A nanobody against a Holdemania PTS lactose/cellobiose transporter subunit IIA

The target, subunit IIA or one domain of it, has this sequence: MKYTNEDLNQVAMQIILHAGNGRTILNSIFEKLDENPEHFLKEAKKEITEAHKLQTGVLQTTINDDNFHPTLLFSHAQDTLMSIYSEYHTTVNLLKLKRFLQDQPHE

The binder, a nanobody, starts with this sequence: EVQLVESGGGVVQPGGSLRLSCAASGFSIRLYVMYWYRQAAGIERELIASIYIADETEYVDSVKGRFTISRDNSENTMYLQMNSLRAEDTGLYYCASFVRSRRSPSSLTRYWGQGTLVTVSS

Predicted starting complex, target first:
Amino acid sequence: MKYTNEDLNQVAMQIILHAGNGRTILNSIFEKLDENPEHFLKEAKKEITEAHKLQTGVLQTTINDDNFHPTLLFSHAQDTLMSIYSEYHTTVNLLKLKRFLQDQPHE
Amino acid sequence: EVQLVESGGGVVQPGGSLRLSCAASGFSIRLYVMYWYRQAAGIERELIASIYIADETEYVDSVKGRFTISRDNSENTMYLQMNSLRAEDTGLYYCASFVRSRRSPSSLTRYWGQGTLVTVSS
């Protein structure tokens, strides 16, 4: 079960799609600050996890191939996924900071 | 240099428990998906557990409900808690990740530990 370059590019496009969906959901949090963000965080995490599962599926087929070379599009998809993970983590931290600031006493 | 070192294997009776550790160096495990594989004699390595972003986890059906993957990012260490062990769980257990190579930063390089042996025997 070995991926051709065409197969890798098809998987890469699916990874980018799921990562992009996750980004769109994360952006909704900041456009709807008066809503509870937890539903949006859960749905974004689901999209990002689906992208990671697709990446894992490809990497599993390389278990006995020390010379695996991804296509440029697949490498781009991996970088996009890392970027969206960073955006997810940053969003979680910003929401923690917002809560901390709302709980601060004022003079 | 990227290294993964497994530990915690041993001999245990059916129904018993073990906790495996995977100490990582040369990269931050927080940034990568981490995996546990196992290999029984004469069989290819089998992916059994994965830990994704925000600690989302996934398991193959044969270990679901019995094994728990986790990690401590501050210690750069991943764990596999194995409960209700069965004879078919006997094998070498490897942690793994795919980490960016300094020689080819546009690709992920597969890294394995040396494995830790788990033997489930009466």

The site is mostly helical. It includes the target's stretch from Lys45 to Ile63, loop residues such as Asn64, Asp66 and Pro70, and a further helical stretch from Phe74 to His89. The nanobody meets it with its three variable loops, CDR1, CDR2 and CDR3, and with part of its framework. Numbering is sequential along each chain and follows no antibody scheme.

All structures and changes in binding described here are predicted, not measured. Each mutant is made from the best binder so far, called the parent sequence, and is compared with it. Edited residues always belong to the binder, and edits carry forward only when the mutant improves on its parent.

The first mutant changes Glu58 to Tyr in CDR2, where the glutamate lies against target Lys53 and forms a salt bridge with it. If this edit goes ahead, the parent sequence is predicted to remain the better binder. The mutant cannot be placed reliably on the target. Tyrosine has no charge to offer the lysine, so the missing ion pair is a likely cause.

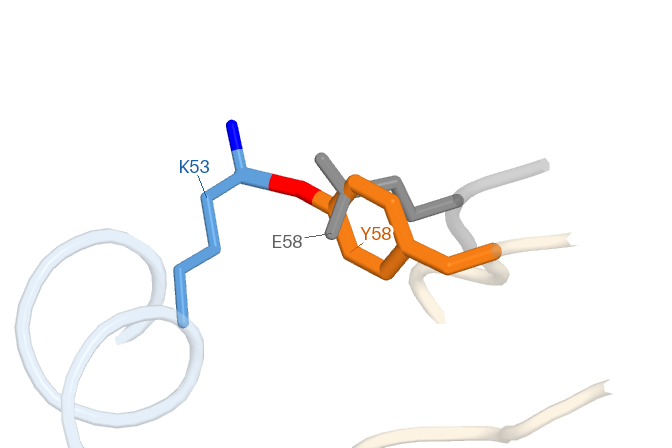
Glu58 to Tyr beside target Lys53, with the old side chain in gray, the new one in orange and the target in blue. Dashes in these pictures mark polar contacts in a single prediction; the description keeps to bonds found in a majority of the models.

Three CDR3 edits come together: Phe98 to Ile, Leu108 to Asn and Arg110 to His. Phe98 rests on target Leu59, and Leu108 grazes target Gln55 and Gln78. Arg110 hydrogen-bonds to the target backbone at Thr62 and Ile63 and pairs with target Asp66. The mutant behaves in the model as roughly equivalent to the parent sequence. Ile98 keeps the leucine contact and Asn108 bonds to target Gln78, but His110 loses the arginine's polar links. Elsewhere, binder Arg30 gains a backbone hydrogen bond with target His89, while binder Tyr37 loses its bond to target Gln60. Gains and losses may cancel.

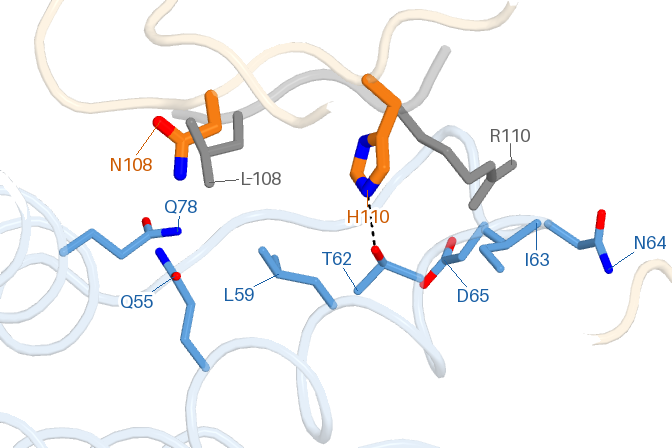
Arg110 to His and Leu108 to Asn, with target residues including Leu59, Thr62, Ile63 and Gln78.

Tyr35 to Asp replaces a CDR1 ring that covers target Thr56 and hydrogen-bonds to it. Predicted affinity is diminished relative to the parent sequence. No dependable binding geometry emerges; aspartate is probably too short to do either job.

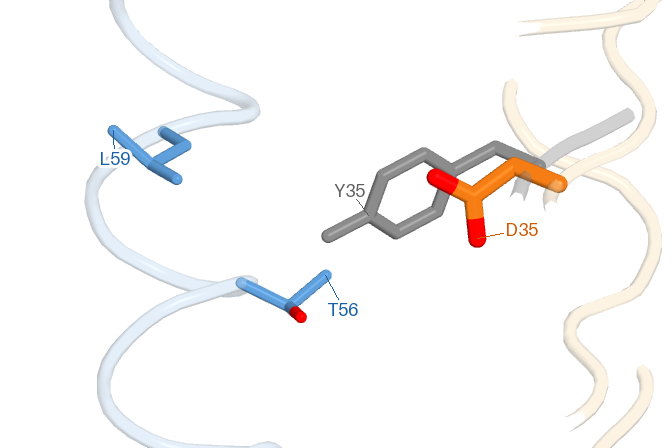
Tyr35 to Asp, with target Thr56 and Leu59.

The next mutant combines Val33 to Gln, Ile53 to Leu and Phe98 to Pro, one edit in each CDR. Val33 touches target His52, Ile53 sits among target Ile48, His52, Tyr85 and Tyr88, and Phe98 meets target Leu59. Once these edits are made, the modelled interaction is undermined. The binder's placement is uncertain. Disturbed nonpolar packing is plausible, but no single edit can be blamed.

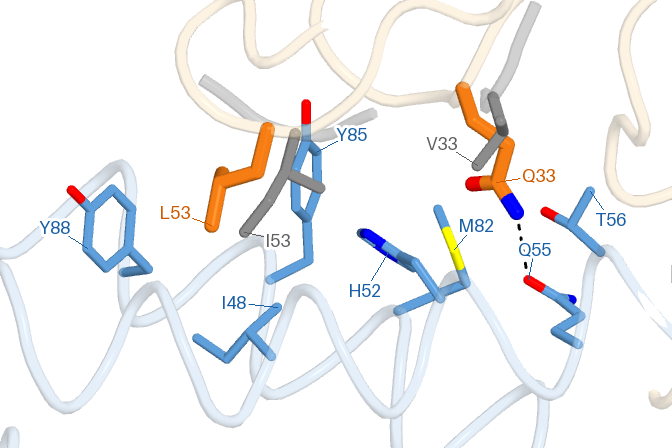
Ile53 to Leu and Val33 to Gln, with target residues including Ile48, His52, Tyr85 and Tyr88.

Ile53 to Pro alters only the CDR2 residue facing target Ile48, His52, Tyr85 and Tyr88. The result is predicted to bind more tightly, and it becomes the parent sequence. Pro53 stays against target His52 and Tyr85 and adds a backbone hydrogen bond with the latter. Binder Ala54 gains a backbone bond with target Lys45, and binder Glu56 shifts its packing from that lysine to target Thr49. Proline restricts the backbone and may hold the loop in a shape that suits this surface.

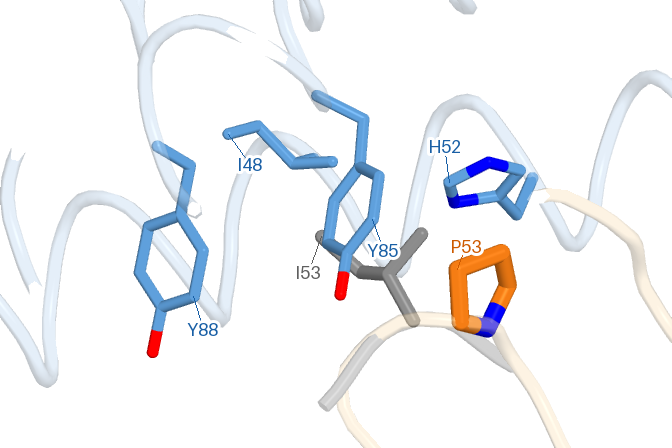
Ile53 to Pro, with target Ile48, His52, Tyr85 and Tyr88.

Ser107 to Tyr enlarges a CDR3 residue that only brushes target Pro70, Ser75 and Gln78. Computed affinity is about maintained, and the serine stays. The ring does settle on target Pro70, but this contact apparently adds little.

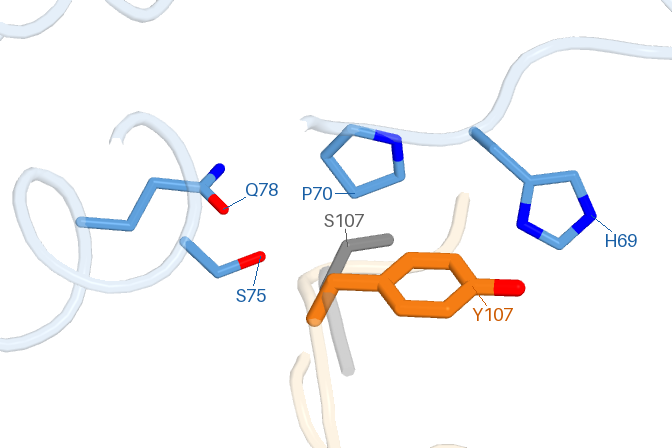
Ser107 to Tyr, with target His69, Pro70, Ser75 and Gln78.

Tyr35 to Pro returns to the CDR1 partner of target Thr56. With this edit, the parent sequence is expected to be the better binder of the two. Pro35 makes no lasting contact, although binder Glu56 regains its packing against target Lys45. As with aspartate, the likely cost is the tyrosine's packing and hydrogen bond.

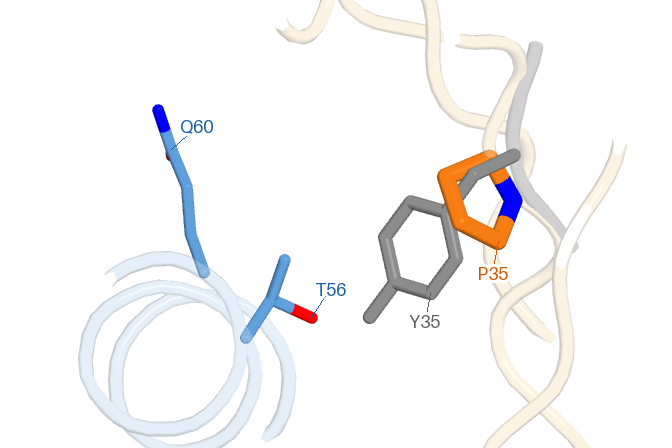
Tyr35 to Pro, with target Thr56 and Gln60.

Val33 to Ile, Tyr35 to Gly and Ser106 to Val are made together. The first two residues contact target His52 and Thr56 respectively, and Ser106 in CDR3 has a backbone hydrogen bond with target Ser75. The mutant is modelled as a severely compromised binder. Its contacts cannot be assigned with confidence. Loss of Tyr35 fits the earlier results, though the other edits may contribute.

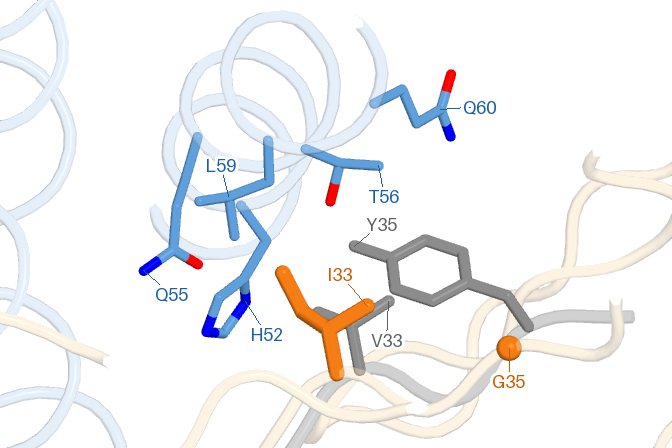
Val33 to Ile and Tyr35 to Gly, with target residues including His52, Gln55 and Thr56.

Pro53 to Leu exchanges the CDR2 residue that touches target His52 and bonds through the backbone with target Tyr85. Predicted affinity falls below that of the parent sequence. Leucine reaches both residues, but the backbone hydrogen bonds at binder positions 53 and 54 disappear, as does the packing of binder Glu58 against target Lys53. This suggests that loop shape matters more here than nonpolar bulk.

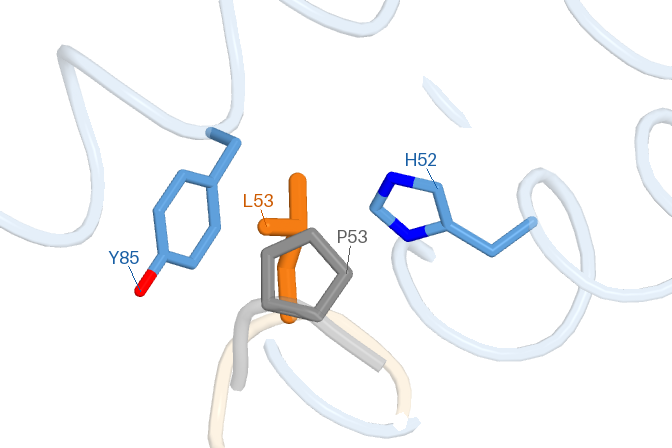
Pro53 to Leu, with target His52 and Tyr85.

Another mutant joins Val33 to Asp, Glu56 to Asp and Arg100 to Pro. Val33 lies against target His52, Glu56 against target Thr49, and Arg100 in CDR3 forms a salt bridge with target Asp79. With these edits in place, the predicted interaction is greatly weakened. Yet Asp33 hydrogen-bonds to target His52 and Gln55, and Asp56 engages target Lys45 and Thr49, while Pro100 has no stable partner. Burying a charge at position 33, losing the salt bridge or stiffening CDR3 could each outweigh the new bonds.

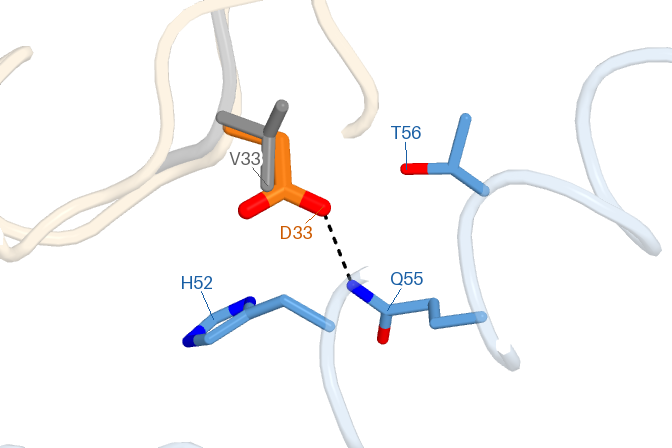
Val33 to Asp, with target His52, Gln55 and Thr56.

Glu56 to Asp is then made alone, shortening the CDR2 acid beside target Thr49. This binder is predicted to be about as tight as the parent sequence and is not carried forward. Asp56 forms a salt bridge with target Lys45 and a hydrogen bond to Thr49, perhaps only repaying the cost of shedding water. The preceding loss therefore probably involves Asp33, Pro100 or both.

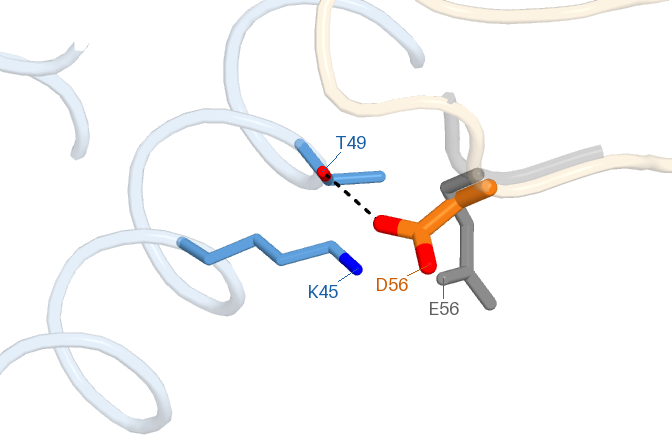
Glu56 to Asp, with target Lys45 and Thr49.

Ala54 to Asp puts a charge in CDR2, where alanine touches target Lys45 and shares a backbone hydrogen bond with it. Computed affinity decreases. Asp54 still touches the lysine and bonds to target Thr49, and binder Glu44 meets target Asn64, but the backbone bond is gone. No salt bridge replaces it, so the acid may go uncompensated despite the nearby lysine.

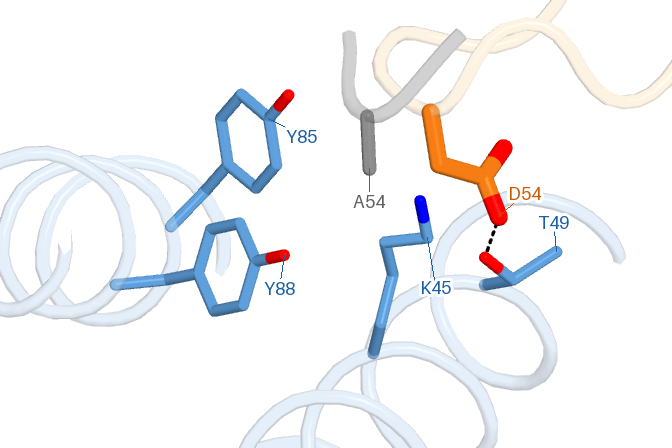
Ala54 to Asp, with target Lys45, Thr49, Tyr85 and Tyr88.

Leu31 to Phe changes a CDR1 residue with no consistent target contact. With this edit, the parent sequence is predicted to be outperformed, and the mutant takes its place. Phe31 lies against target Tyr85 and His89. The larger, flat side chain probably reaches an aromatic surface that leucine cannot use.

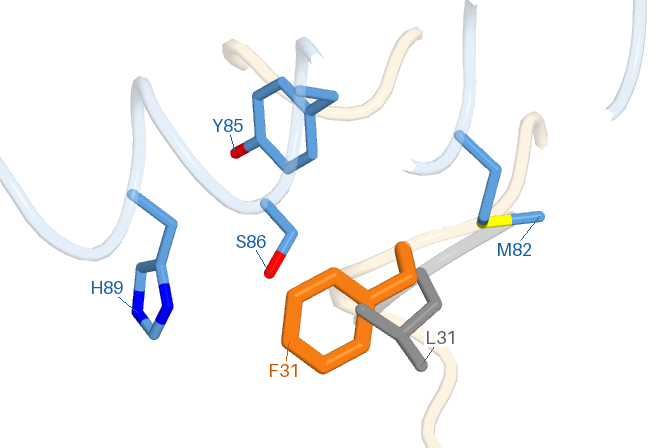
Leu31 to Phe, with target Met82, Tyr85, Ser86 and His89.

Ala54 to Leu, Glu56 to Met and Glu58 to Asp alter the CDR2 partners of target Lys45, Thr49 and Lys53 respectively. The mutant behaves in the model as a much poorer binder. Leu54 spreads onto target Ile48, Tyr85 and Tyr88 but lacks the backbone bond, and Met56 touches target Lys45 and Thr49. Asp58 scarcely reaches target Lys53, and binder Arg30 and Phe31 leave target His89. The broken salt bridge at position 58 is one plausible cause among several.

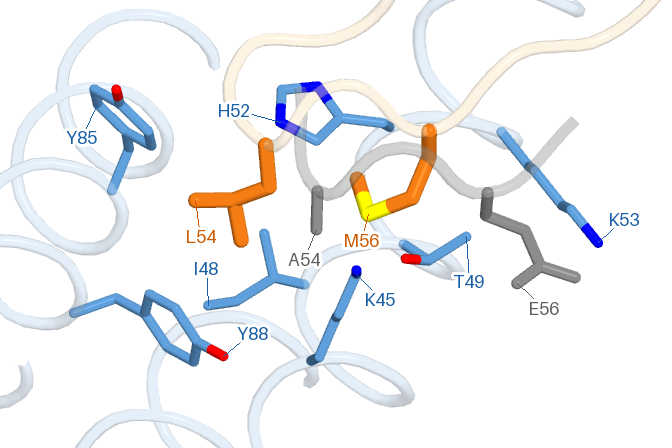
Ala54 to Leu and Glu56 to Met, with target residues including Lys45, Ile48, Thr49, Tyr85 and Tyr88.

Ala54 to Leu is next made by itself, at the residue bonded to target Lys45. Predicted affinity is diminished versus the parent sequence. Leucine again adds contact with target Ile48, Tyr85 and Tyr88, and binder Arg30 gains a backbone bond with that Tyr85. As with Asp54, however, the backbone bond with the lysine is lost, and the extra packing seems not to make up for it.

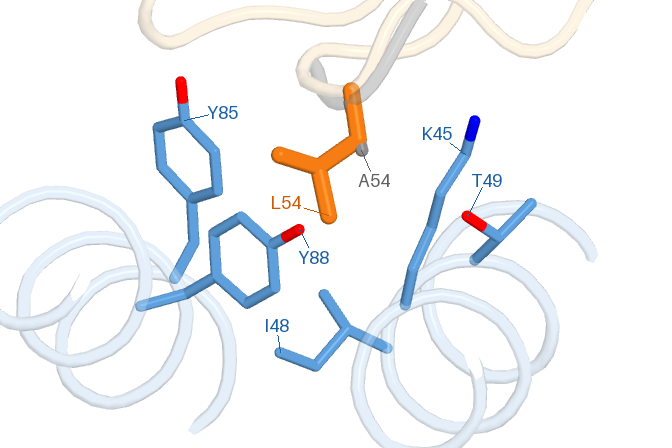
Ala54 to Leu, with target Lys45, Ile48, Thr49, Tyr85 and Tyr88.

Arg100 to Ile replaces the CDR3 residue paired with target Asp79. Once the edit is made, the computed interaction is weaker. Ile100 only skims target Met82, so the salt bridge appears to be given up for little in return.

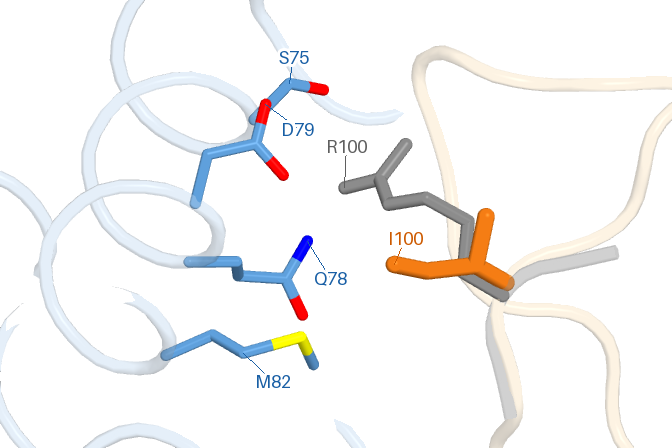
Arg100 to Ile, with target Ser75, Gln78, Asp79 and Met82.

Tyr52 to Glu changes a CDR2 ring that lies across target His52 and Lys53. The resulting binder is predicted to be far looser than the parent sequence. It finds no well-defined position on the target. A charge complementary to the lysine is apparently no substitute for the ring's broad surface.

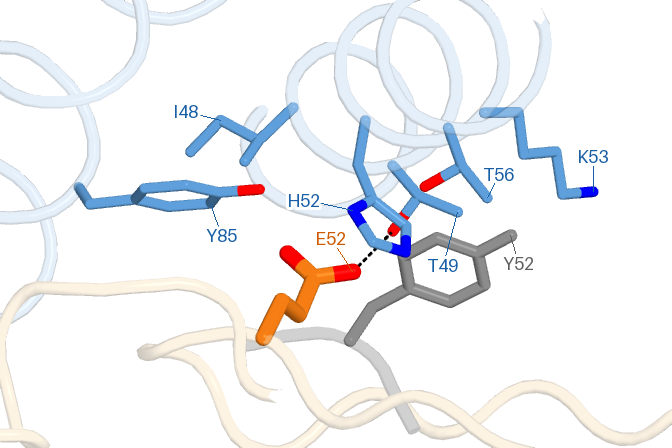
Tyr52 to Glu, with target residues including Thr49, His52 and Lys53.

Ala54 to Leu, Arg100 to Ile and Pro105 to Ala are now combined. Ala54 bonds with target Lys45, Arg100 pairs with target Asp79, and Pro105 in CDR3 has no persistent contact. Predicted affinity increases, and all three edits enter the parent sequence. Leu54 now keeps the backbone bond with target Lys45 while contacting target Ile48, Tyr85, Tyr88 and His89. Ile100 settles on target Ser75 and Gln78. In CDR1, Arg30 and Phe31 leave target His89; the arginine meets target Tyr85, and the phenylalanine gains a backbone bond with target Gln78 and replaces binder Tyr32 against target Met82.

Leu54 and Ile100 are each unfavorable alone, and Ala105 has no steady partner. Removing the proline may let CDR3 relax and the binder reseat, but that edit is never made alone, so the credit belongs to the combination.

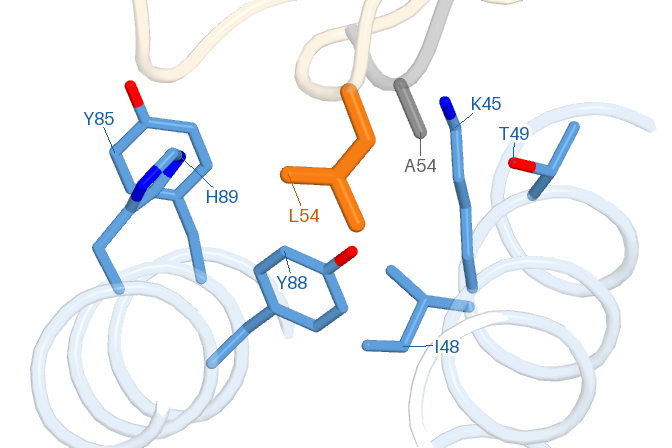
Ala54 to Leu, with target Lys45, Ile48, Thr49, Tyr85, Tyr88 and His89.

Ser106 to Phe enlarges a CDR3 residue that by now only grazes target Ser75. If this edit goes ahead, the parent sequence is expected to be the better binder by far. Phe106 finds no stable contact. Binder Leu54 leaves target His89 and binder Phe98 leaves target Ile63, while binder Tyr32 regains target Met82 and binder Glu44 bonds to target Asn64. These shifts do not clearly explain so large a loss; the ring may distort the loop.

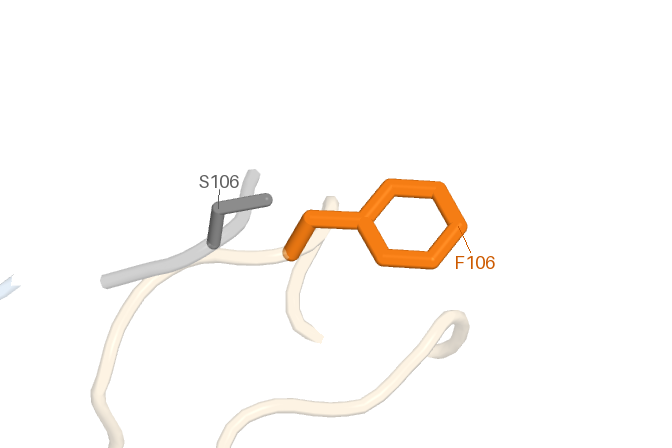
Ser106 to Phe, with no target residue near enough to be drawn.

The best design overall carries Leu31 to Phe, Ile53 to Pro, Ala54 to Leu, Arg100 to Ile and Pro105 to Ala. It is predicted to bind far better than the starting nanobody, and its interface is modelled with confidence.

Its sequence is: EVQLVESGGGVVQPGGSLRLSCAASGFSIRFYVMYWYRQAAGIERELIASIYPLDETEYVDSVKGRFTISRDNSENTMYLQMNSLRAEDTGLYYCASFVISRRSASSLTRYWGQGTLVTVSS

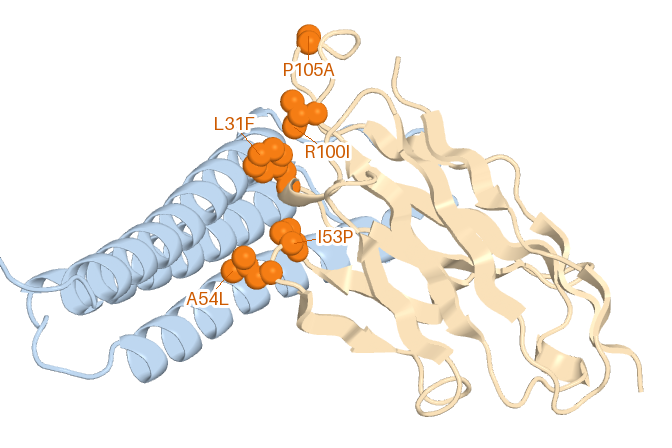
The final complex, with the target in pale blue, the binder in pale orange and the side chains that differ from the start as orange spheres.

Against this target, the predictions favor nonpolar and aromatic packing supported by particular polar bonds. In CDR2 they favor Tyr52 across target His52 and Lys53, proline at position 53 against target His52 and Tyr85, and an acid with the reach of Glu58 for target Lys53. Position 54 does best when it keeps its backbone bond with target Lys45. In CDR1 they favor Phe31 by target Met82 and Tyr85, and Tyr35 on target Thr56. Val33 is retained against target His52, though it is only ever changed alongside other residues.

In CDR3, position 100 suits either arginine for target Asp79 or, better, isoleucine accompanied by Leu54 and Ala105. Binder Phe98, Leu108 and Arg110, with framework Tyr37, Leu47 and Trp112, cover the target around Leu59, Gln60 and Ile63, and those CDR3 positions tolerate at least one joint replacement.

The predictions disfavor trading binder Tyr35 or Tyr52 for small or acidic residues, removing the charge at position 58, placing aspartate at 54 and placing a bulky ring at 106. They favor added contacts chiefly when the existing aromatic packing and the backbone bond at position 54 survive.